Side-chain swaps in a minibinder against a putative intracellular protease/amidase

The binder covers a surface of helices and loops on its target, a putative intracellular protease/amidase, where a largely hydrophobic patch adjoins a stretch of polar and charged residues. The 67-residue minibinder meets this surface mainly with its third helix, supported by its first. All structures described here, and every gain, loss or lack of change, are computed estimates rather than measurements.

Target sequence: MVLTSHSDLVNTDSKTGVWLGEFTDPYYEFIDKGYEVTLASPKGGKPPVDPRSQLTENITSSNRRFQKDEKAQKDFEFTNKLEDLHAEDFDAVFFPGGHGPMGDLATDEITAHLVVDFYRQQKPIGAICHGPAALLTAAIEEPELLIDKEVTAFSNAEEKMVGLRDNIPFSLEDRLKTLGAKYTSATIPFTSKVKVSGRLVTGQNPASAEKAAKEVIKLLG

Starting binder sequence: MTLEELHRRMMELIEQGREQEALRLVTDFARENEDDSEKDKAGIMFRPMAEYYIRERRKRVRETGEQ

Co-folded model of the target and the binder:
């Protein structure tokens, strides 16, 4: 799993990072199926966590499990530096969301090379919420990654409703469309939506995290 | 109650100006469905959606006068 190292939002001093439940949901879906999960981030070490994802009203069952899981906590504290990892050593890659990926993964060349390598090796790529930002620079080098693929991601409507539309560097939905993807979103914002297109799995929002991980697992089986 | 029914009820209450009832509805739903992964996570996010629609209705009422 590849986590953001970015904590800043545009035009505000509010912080962002990983949306914690979007890490913990897929993490435990993979662990409970017997997969080994390696955590990485561009800078390595502890990824920044969006403070809103830690509020009591936003805590879910996988968050509570993670709070008691000393091994997972240690792995999260000491993530691998992304540049040290190679697609050849893994069977799939997964990108959780939160607004952090918009600030680092979207333009990071190391992330782009990794995504291209997973794509060319025909390995599953999963991304949820803002995690699809990790595909954007890779799709410049490898346009077939996104052209005519059915995808979803955190929608423009959802950005507006959480009040952060002016605090992100670009519209993720619009960028995916511009790169040639067939973007769709759930009729009711924040409800679960997952799209599978070849070996690319995308989920729209936090409610999509568990289902998106399960679709990646199907592609591995 | 389904997420579609929750959304419909929330929007009805908001359009009637019953803001606190709408916020209570979505908050109670998330709590009552914490064992259903999709309902719990979606229900949590319905609160910012409700707050957005409340602000938009207030803006419309202020701009066009009384309801």
């Amino acid at each position: 799993m590849v986590l953001t190292s970015h904590s800043d939002l545009v035009n505000t001093d509010s912080k962002t990072g990983v949306w914690l439940g979007e890490f913990t949901d897929p993490y435990y879906e993979f662990i409970d199926k017997g997969y080994e999960v390696t955590l990485a981030s561009p800078k390595g070490g502890k990824p920044p966590v969006d403070p809103r994802s830690q509020l009591t009203e936003n805590i879910t069952s996988s968050n509570r499990r993670f709070q008691k899981d000393e091994k997972a906590q240690k792995d999260f504290e000491f993530t691998n530096k992304l540049e040290d990892l190679h697609a050849e050593d893994f069977d799939a890659v997964f990108f959780p969301g939160g607004h952090g990926p918009m600030g680092d993964l979207a333009t990071d060349e190391i992330t782009a090379h990794l995504v291209v390598d997973f794509y060319r090796q025909q390995k599953p790529i999963g991304a949820i919420c803002h995690g699809p930002a990790a595909l954007l620079t890779a799709a410049i080098e490898e346009p077939e990654l996104l052209i005519d693929k059915e995808v979803t991601a955190f929608s423009n409507a959802e950005e507006k409703m959480v009040g952060l539309r002016d605090n992100i560097p670009f519209s993720l939905e619009d960028r995916l469309k511009t790169l040639g993807a067939k973007y769709t979103s759930a009729t009711i914002p924040f409800t679960s939506k997952v799209k599978v297109s070849g070996r690319l799995v995308t989920g729209q929002n936090p409610a999509s995290a568990e289902k998106a991980a399960k679709e990646v697992i199907k592609l591995l089986g | 109650m389904t997420l579609e029914e929750l959304h419909r009820r929330m929007m009805e209450l908001i359009e009637q100006g019953r803001e606190q009832e709408a916020l209570r509805l979505v908050t109670d739903f998330a709590r009552e469905n914490e064992d259903d992964s999709e309902k719990d996570k979606a229900g949590i996010m319905f609160r910012p959606m409700a707050e957005y629609y409340i602000r938009e209705r207030r803006k419309r009422v202020r701009e066009t006068g009384e309801q």

Each mutant carries one swap in the binder and is compared with the baseline, the best design up to that point.

1. Asp40Glu is predicted to bind more tightly. The aspartate, in helix 3, only grazes the target's Thr60, whereas the longer glutamate rests against it. The binder's Met45 also gains contact with the target's Pro206, though neither contact is established as the cause. Glu40 enters the baseline.

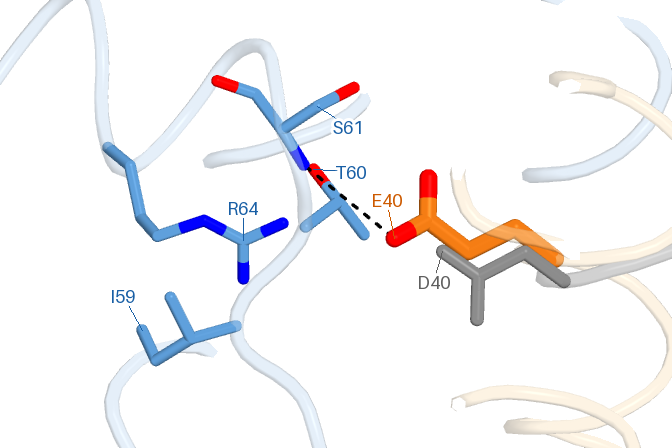
Asp40Glu, with the old side chain in gray, the new one in orange, and target residues Ile59, Thr60, Ser61 and Arg64 in blue. Dashes in these pictures mark polar contacts in a single prediction; the text goes by what most predictions agree on, which may be fewer bonds.

2. Phe46Tyr ranks far worse and is discarded. In the baseline, this helix 3 phenylalanine nestles against the target's Ile188, Phe190 and Thr191. The mutant cannot be placed reliably on the target, so its contacts are unknown. The added hydroxyl may crowd this largely nonpolar site or be buried without a hydrogen-bond partner.

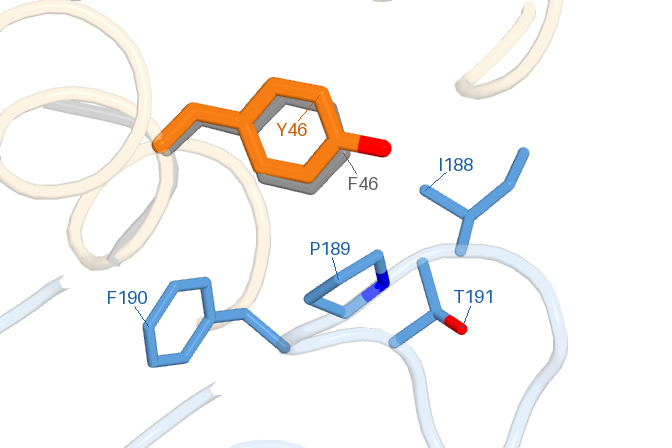
Phe46Tyr beside target residues Ile188, Pro189, Phe190 and Thr191.

3. With Ile44Glu, predicted affinity is much lower, and isoleucine stays. Ile44 projects from helix 3 onto the target's Asn58, while the mutant yields no dependable bound structure. A polar neighbor does not necessarily welcome a charge: a carboxylate here might lose its surrounding water with little compensation.

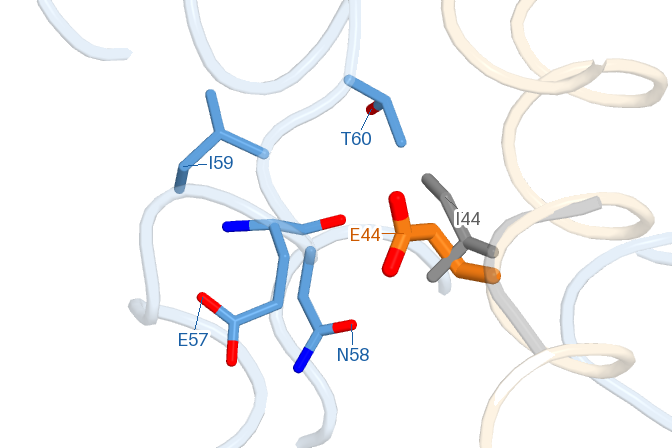
Ile44Glu, overlaid on the earlier design's pose, with target residues Glu57, Asn58, Ile59 and Thr60.

4. Met49Phe underperforms in silico by a wide margin and is dropped. The methionine, also in helix 3, lies against the target's Met161, Pro189 and Phe190. With phenylalanine, the arrangement of the complex is uncertain. Both residues are hydrophobic, which suggests that the rigid ring fits poorly where a flexible chain can adapt.

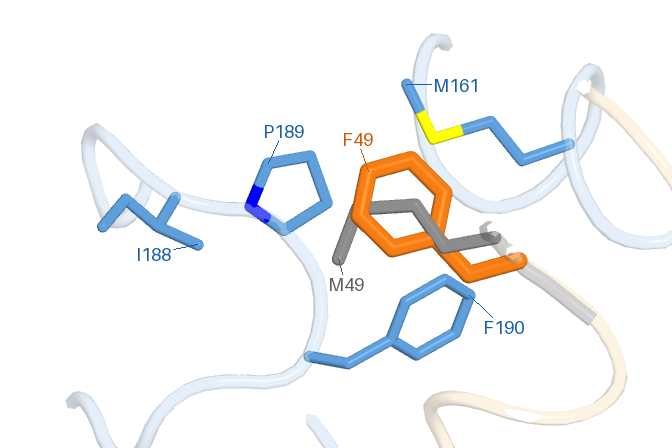
Met49Phe among target residues Met161, Ile188, Pro189 and Phe190.

5. Tyr52Asp is predicted to bind far more weakly. The helix 3 tyrosine lies across the target's Lys160 and Met161. Aspartate still touches Met161 and forms a salt bridge with Lys160, as does the binder's Glu56, but the binder's Met45 loses the target's Pro206. The new charge pairs apparently cannot replace a broad ring, and Tyr52 remains.

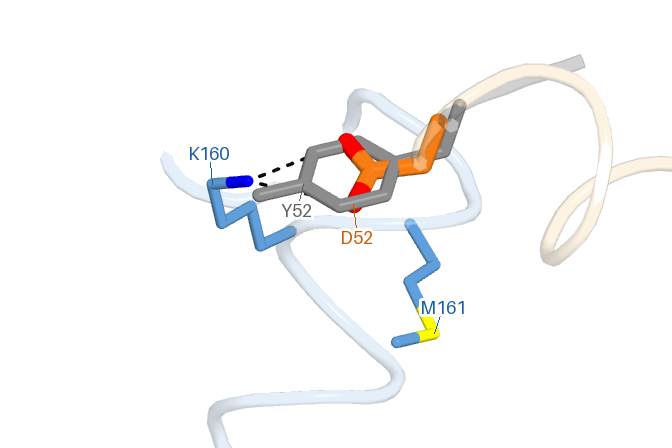
Tyr52Asp with target residues Lys160 and Met161.

6. Pro48Tyr outperforms the baseline in silico. Proline contacts the target's Val162; tyrosine preserves that contact and adds a hydrogen bond to the target's Asn58. Removing a proline may also steady helix 3, and this mutant cannot separate the two effects. Tyr48 is carried forward.

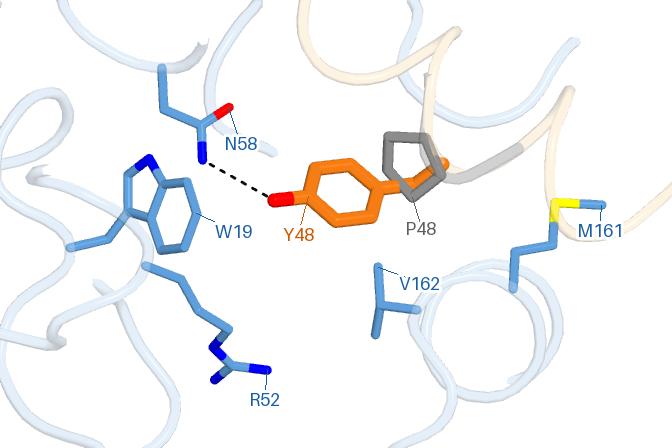
Pro48Tyr with target residues Trp19, Arg52, Asn58, Met161 and Val162.

7. Lys41His ranks better. From helix 3, lysine touches the target's Asp25, Thr60, Pro206 and Ala207, forming a salt bridge with Asp25. Histidine keeps these neighbors, exchanges the salt bridge for a hydrogen bond, and also meets the target's Gly21. Its compact ring plausibly fills the site more snugly while still giving Asp25 a partner. His41 joins the baseline.

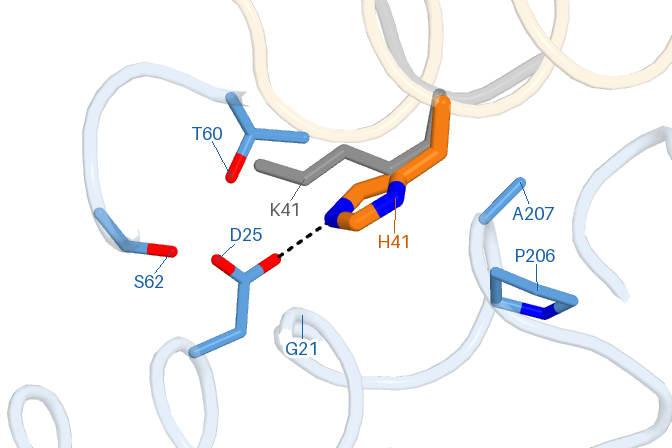
Lys41His among target residues Gly21, Asp25, Thr60, Ser62, Pro206 and Ala207.

8. For Ile44Phe, predicted affinity is lower, so the baseline stands. Isoleucine contacts the target's Asn58, and phenylalanine extends to Glu57 and Thr60 as well. The wider contact does not explain the loss. Together with Ile44Glu, the result suggests a preference for a moderately sized aliphatic side chain.

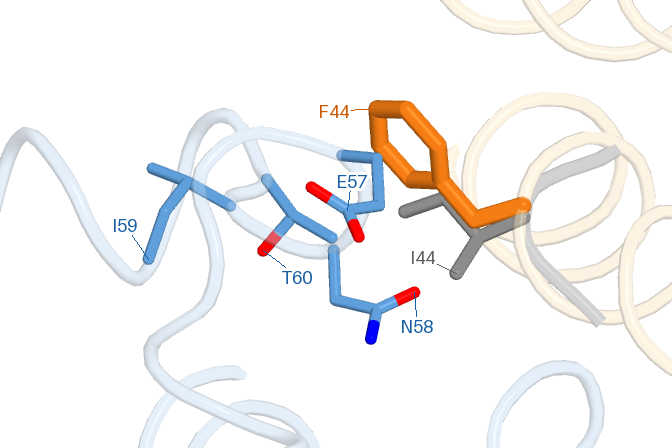
Ile44Phe beside target residues Glu57, Asn58, Ile59 and Thr60.

9. Glu4Gln ranks about the same and is not adopted. Either side chain leans from helix 1 onto the target's Ile188. The two are nearly equal in size, and the charge seems to matter little against this nonpolar partner.

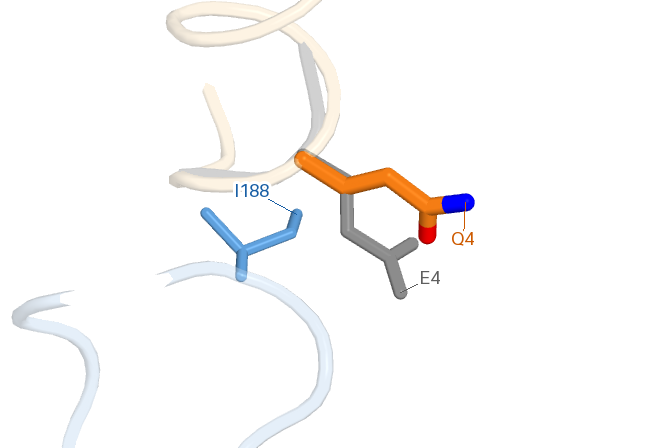
Glu4Gln next to target residue Ile188.

10. Tyr52Phe leaves predicted affinity essentially unchanged. Phenylalanine covers the target's Lys160 and Met161 as tyrosine does, implying that the ring supplies the useful contact and the hydroxyl is dispensable. The baseline keeps tyrosine.

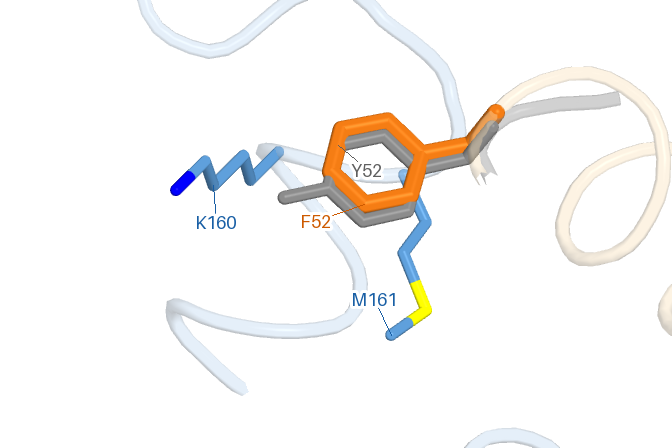
Tyr52Phe beside target residues Lys160 and Met161.

11. Tyr52Val underperforms in silico and is set aside. Valine retains contact with the target's Met161 but no longer reaches Lys160, which forms a salt bridge with the binder's Glu56. The swaps at position 52 all point toward an aromatic ring, probably because it can span both the methionine and the hydrocarbon portion of the lysine.

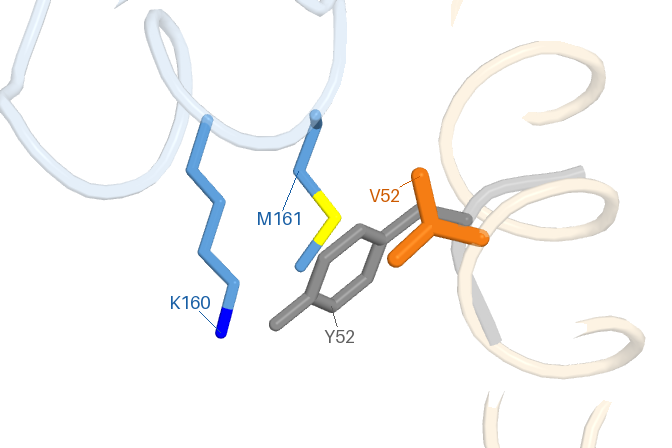
Tyr52Val near target residues Lys160 and Met161.

12. Met49Ile is predicted to bind more weakly, and methionine is retained. Isoleucine touches the same target residues, Met161, Pro189 and Phe190, so no lost partner accounts for the result. Branching close to the backbone may make the fit less exact.

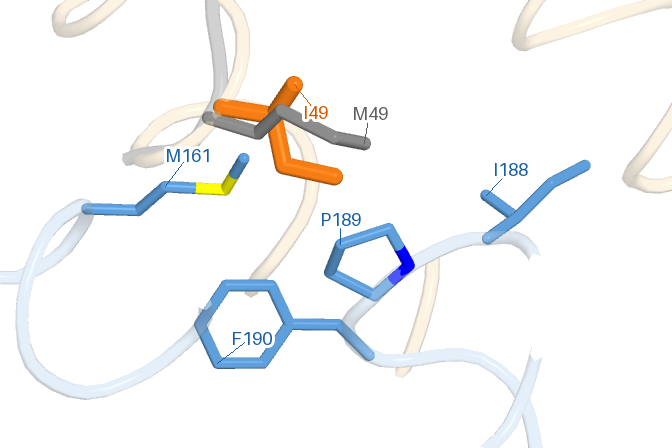
Met49Ile with target residues Met161, Ile188, Pro189 and Phe190.

13. Glu40Asn performs on a par with the baseline in silico. In the current baseline, Glu40 rests on the target's Thr60, hydrogen-bonds to the backbone and side chain of Ser61, and forms a salt bridge with Arg64. Asparagine merely brushes Thr60, and the binder's Glu34 loses its backbone hydrogen bond to Ser61. The contacts do not explain why asparagine matches glutamate when the similarly sized aspartate, in an earlier background, does not. Glu40 stays.

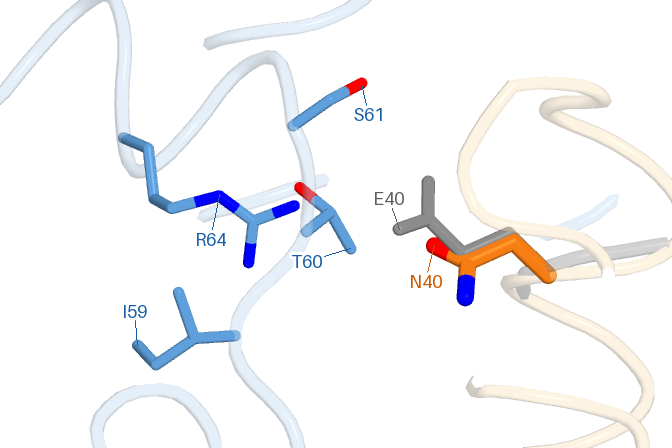
Glu40Asn with target residues Ile59, Thr60, Ser61 and Arg64.

14. Glu34Gln makes no appreciable difference to predicted affinity and is not kept. This binder loop residue retains its backbone hydrogen bond to the target's Ser61 but gives up a salt bridge with Arg64. That bridge appears to contribute little, as is common where water competes for the charges.

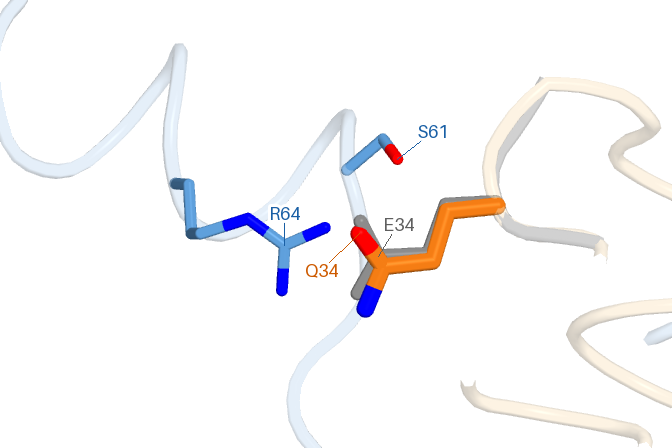
Glu34Gln beside target residues Ser61 and Arg64.

15. Met49Val ranks worse, leaving the baseline unchanged. The shorter valine still meets the target's Met161 and Phe190 but loses Pro189. Because isoleucine keeps that contact and also underperforms, and phenylalanine fares far worse than methionine, the site probably favors methionine's combination of reach, slenderness and flexibility.

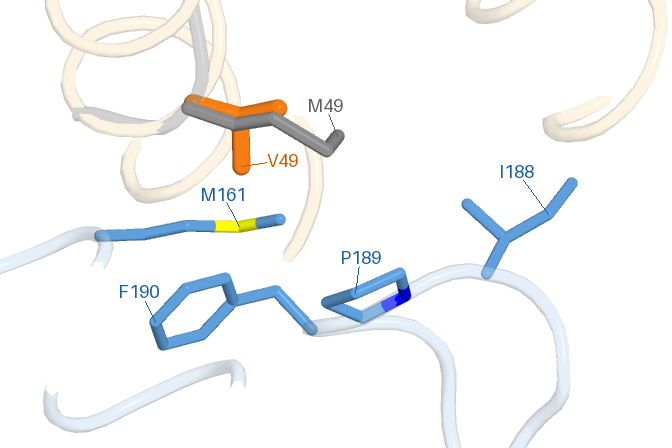
Met49Val among target residues Met161, Ile188, Pro189 and Phe190.

The best design combines Asp40Glu, Lys41His and Pro48Tyr. It ranks far better than the starting binder, and its interface is predicted with confidence.

Final binder sequence: MTLEELHRRMMELIEQGREQEALRLVTDFARENEDDSEKEHAGIMFRYMAEYYIRERRKRVRETGEQ

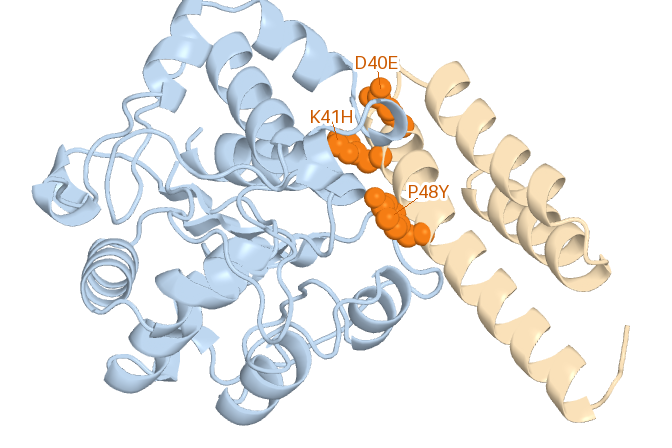
The whole final complex, with the target in pale blue, the binder in pale orange, and the side chains that differ from the start as orange spheres.

Against this target, the predictions favor an interface carried by helix 3, with closely fitted side chains on the hydrophobic patch. These are phenylalanine at binder position 46 against the target's Ile188, Phe190 and Thr191; methionine at 49 against Met161, Pro189 and Phe190; and tyrosine or phenylalanine at 52 across Lys160 and Met161.

On the more polar side, they favor rings that can also hydrogen-bond: histidine at 41 for the target's Asp25, and tyrosine at 48 for its Asn58. Isoleucine suits position 44, and glutamate or asparagine serves at 40. The charges at binder positions 4 and 34 each appear optional.

The predictions argue most strongly against tyrosine at 46, glutamate at 44, phenylalanine at 49 and aspartate at 52. They also disfavor branched residues at 49, phenylalanine at 44 and valine at 52. On this surface, a salt bridge is expected to be a poor substitute for a side chain of matching shape.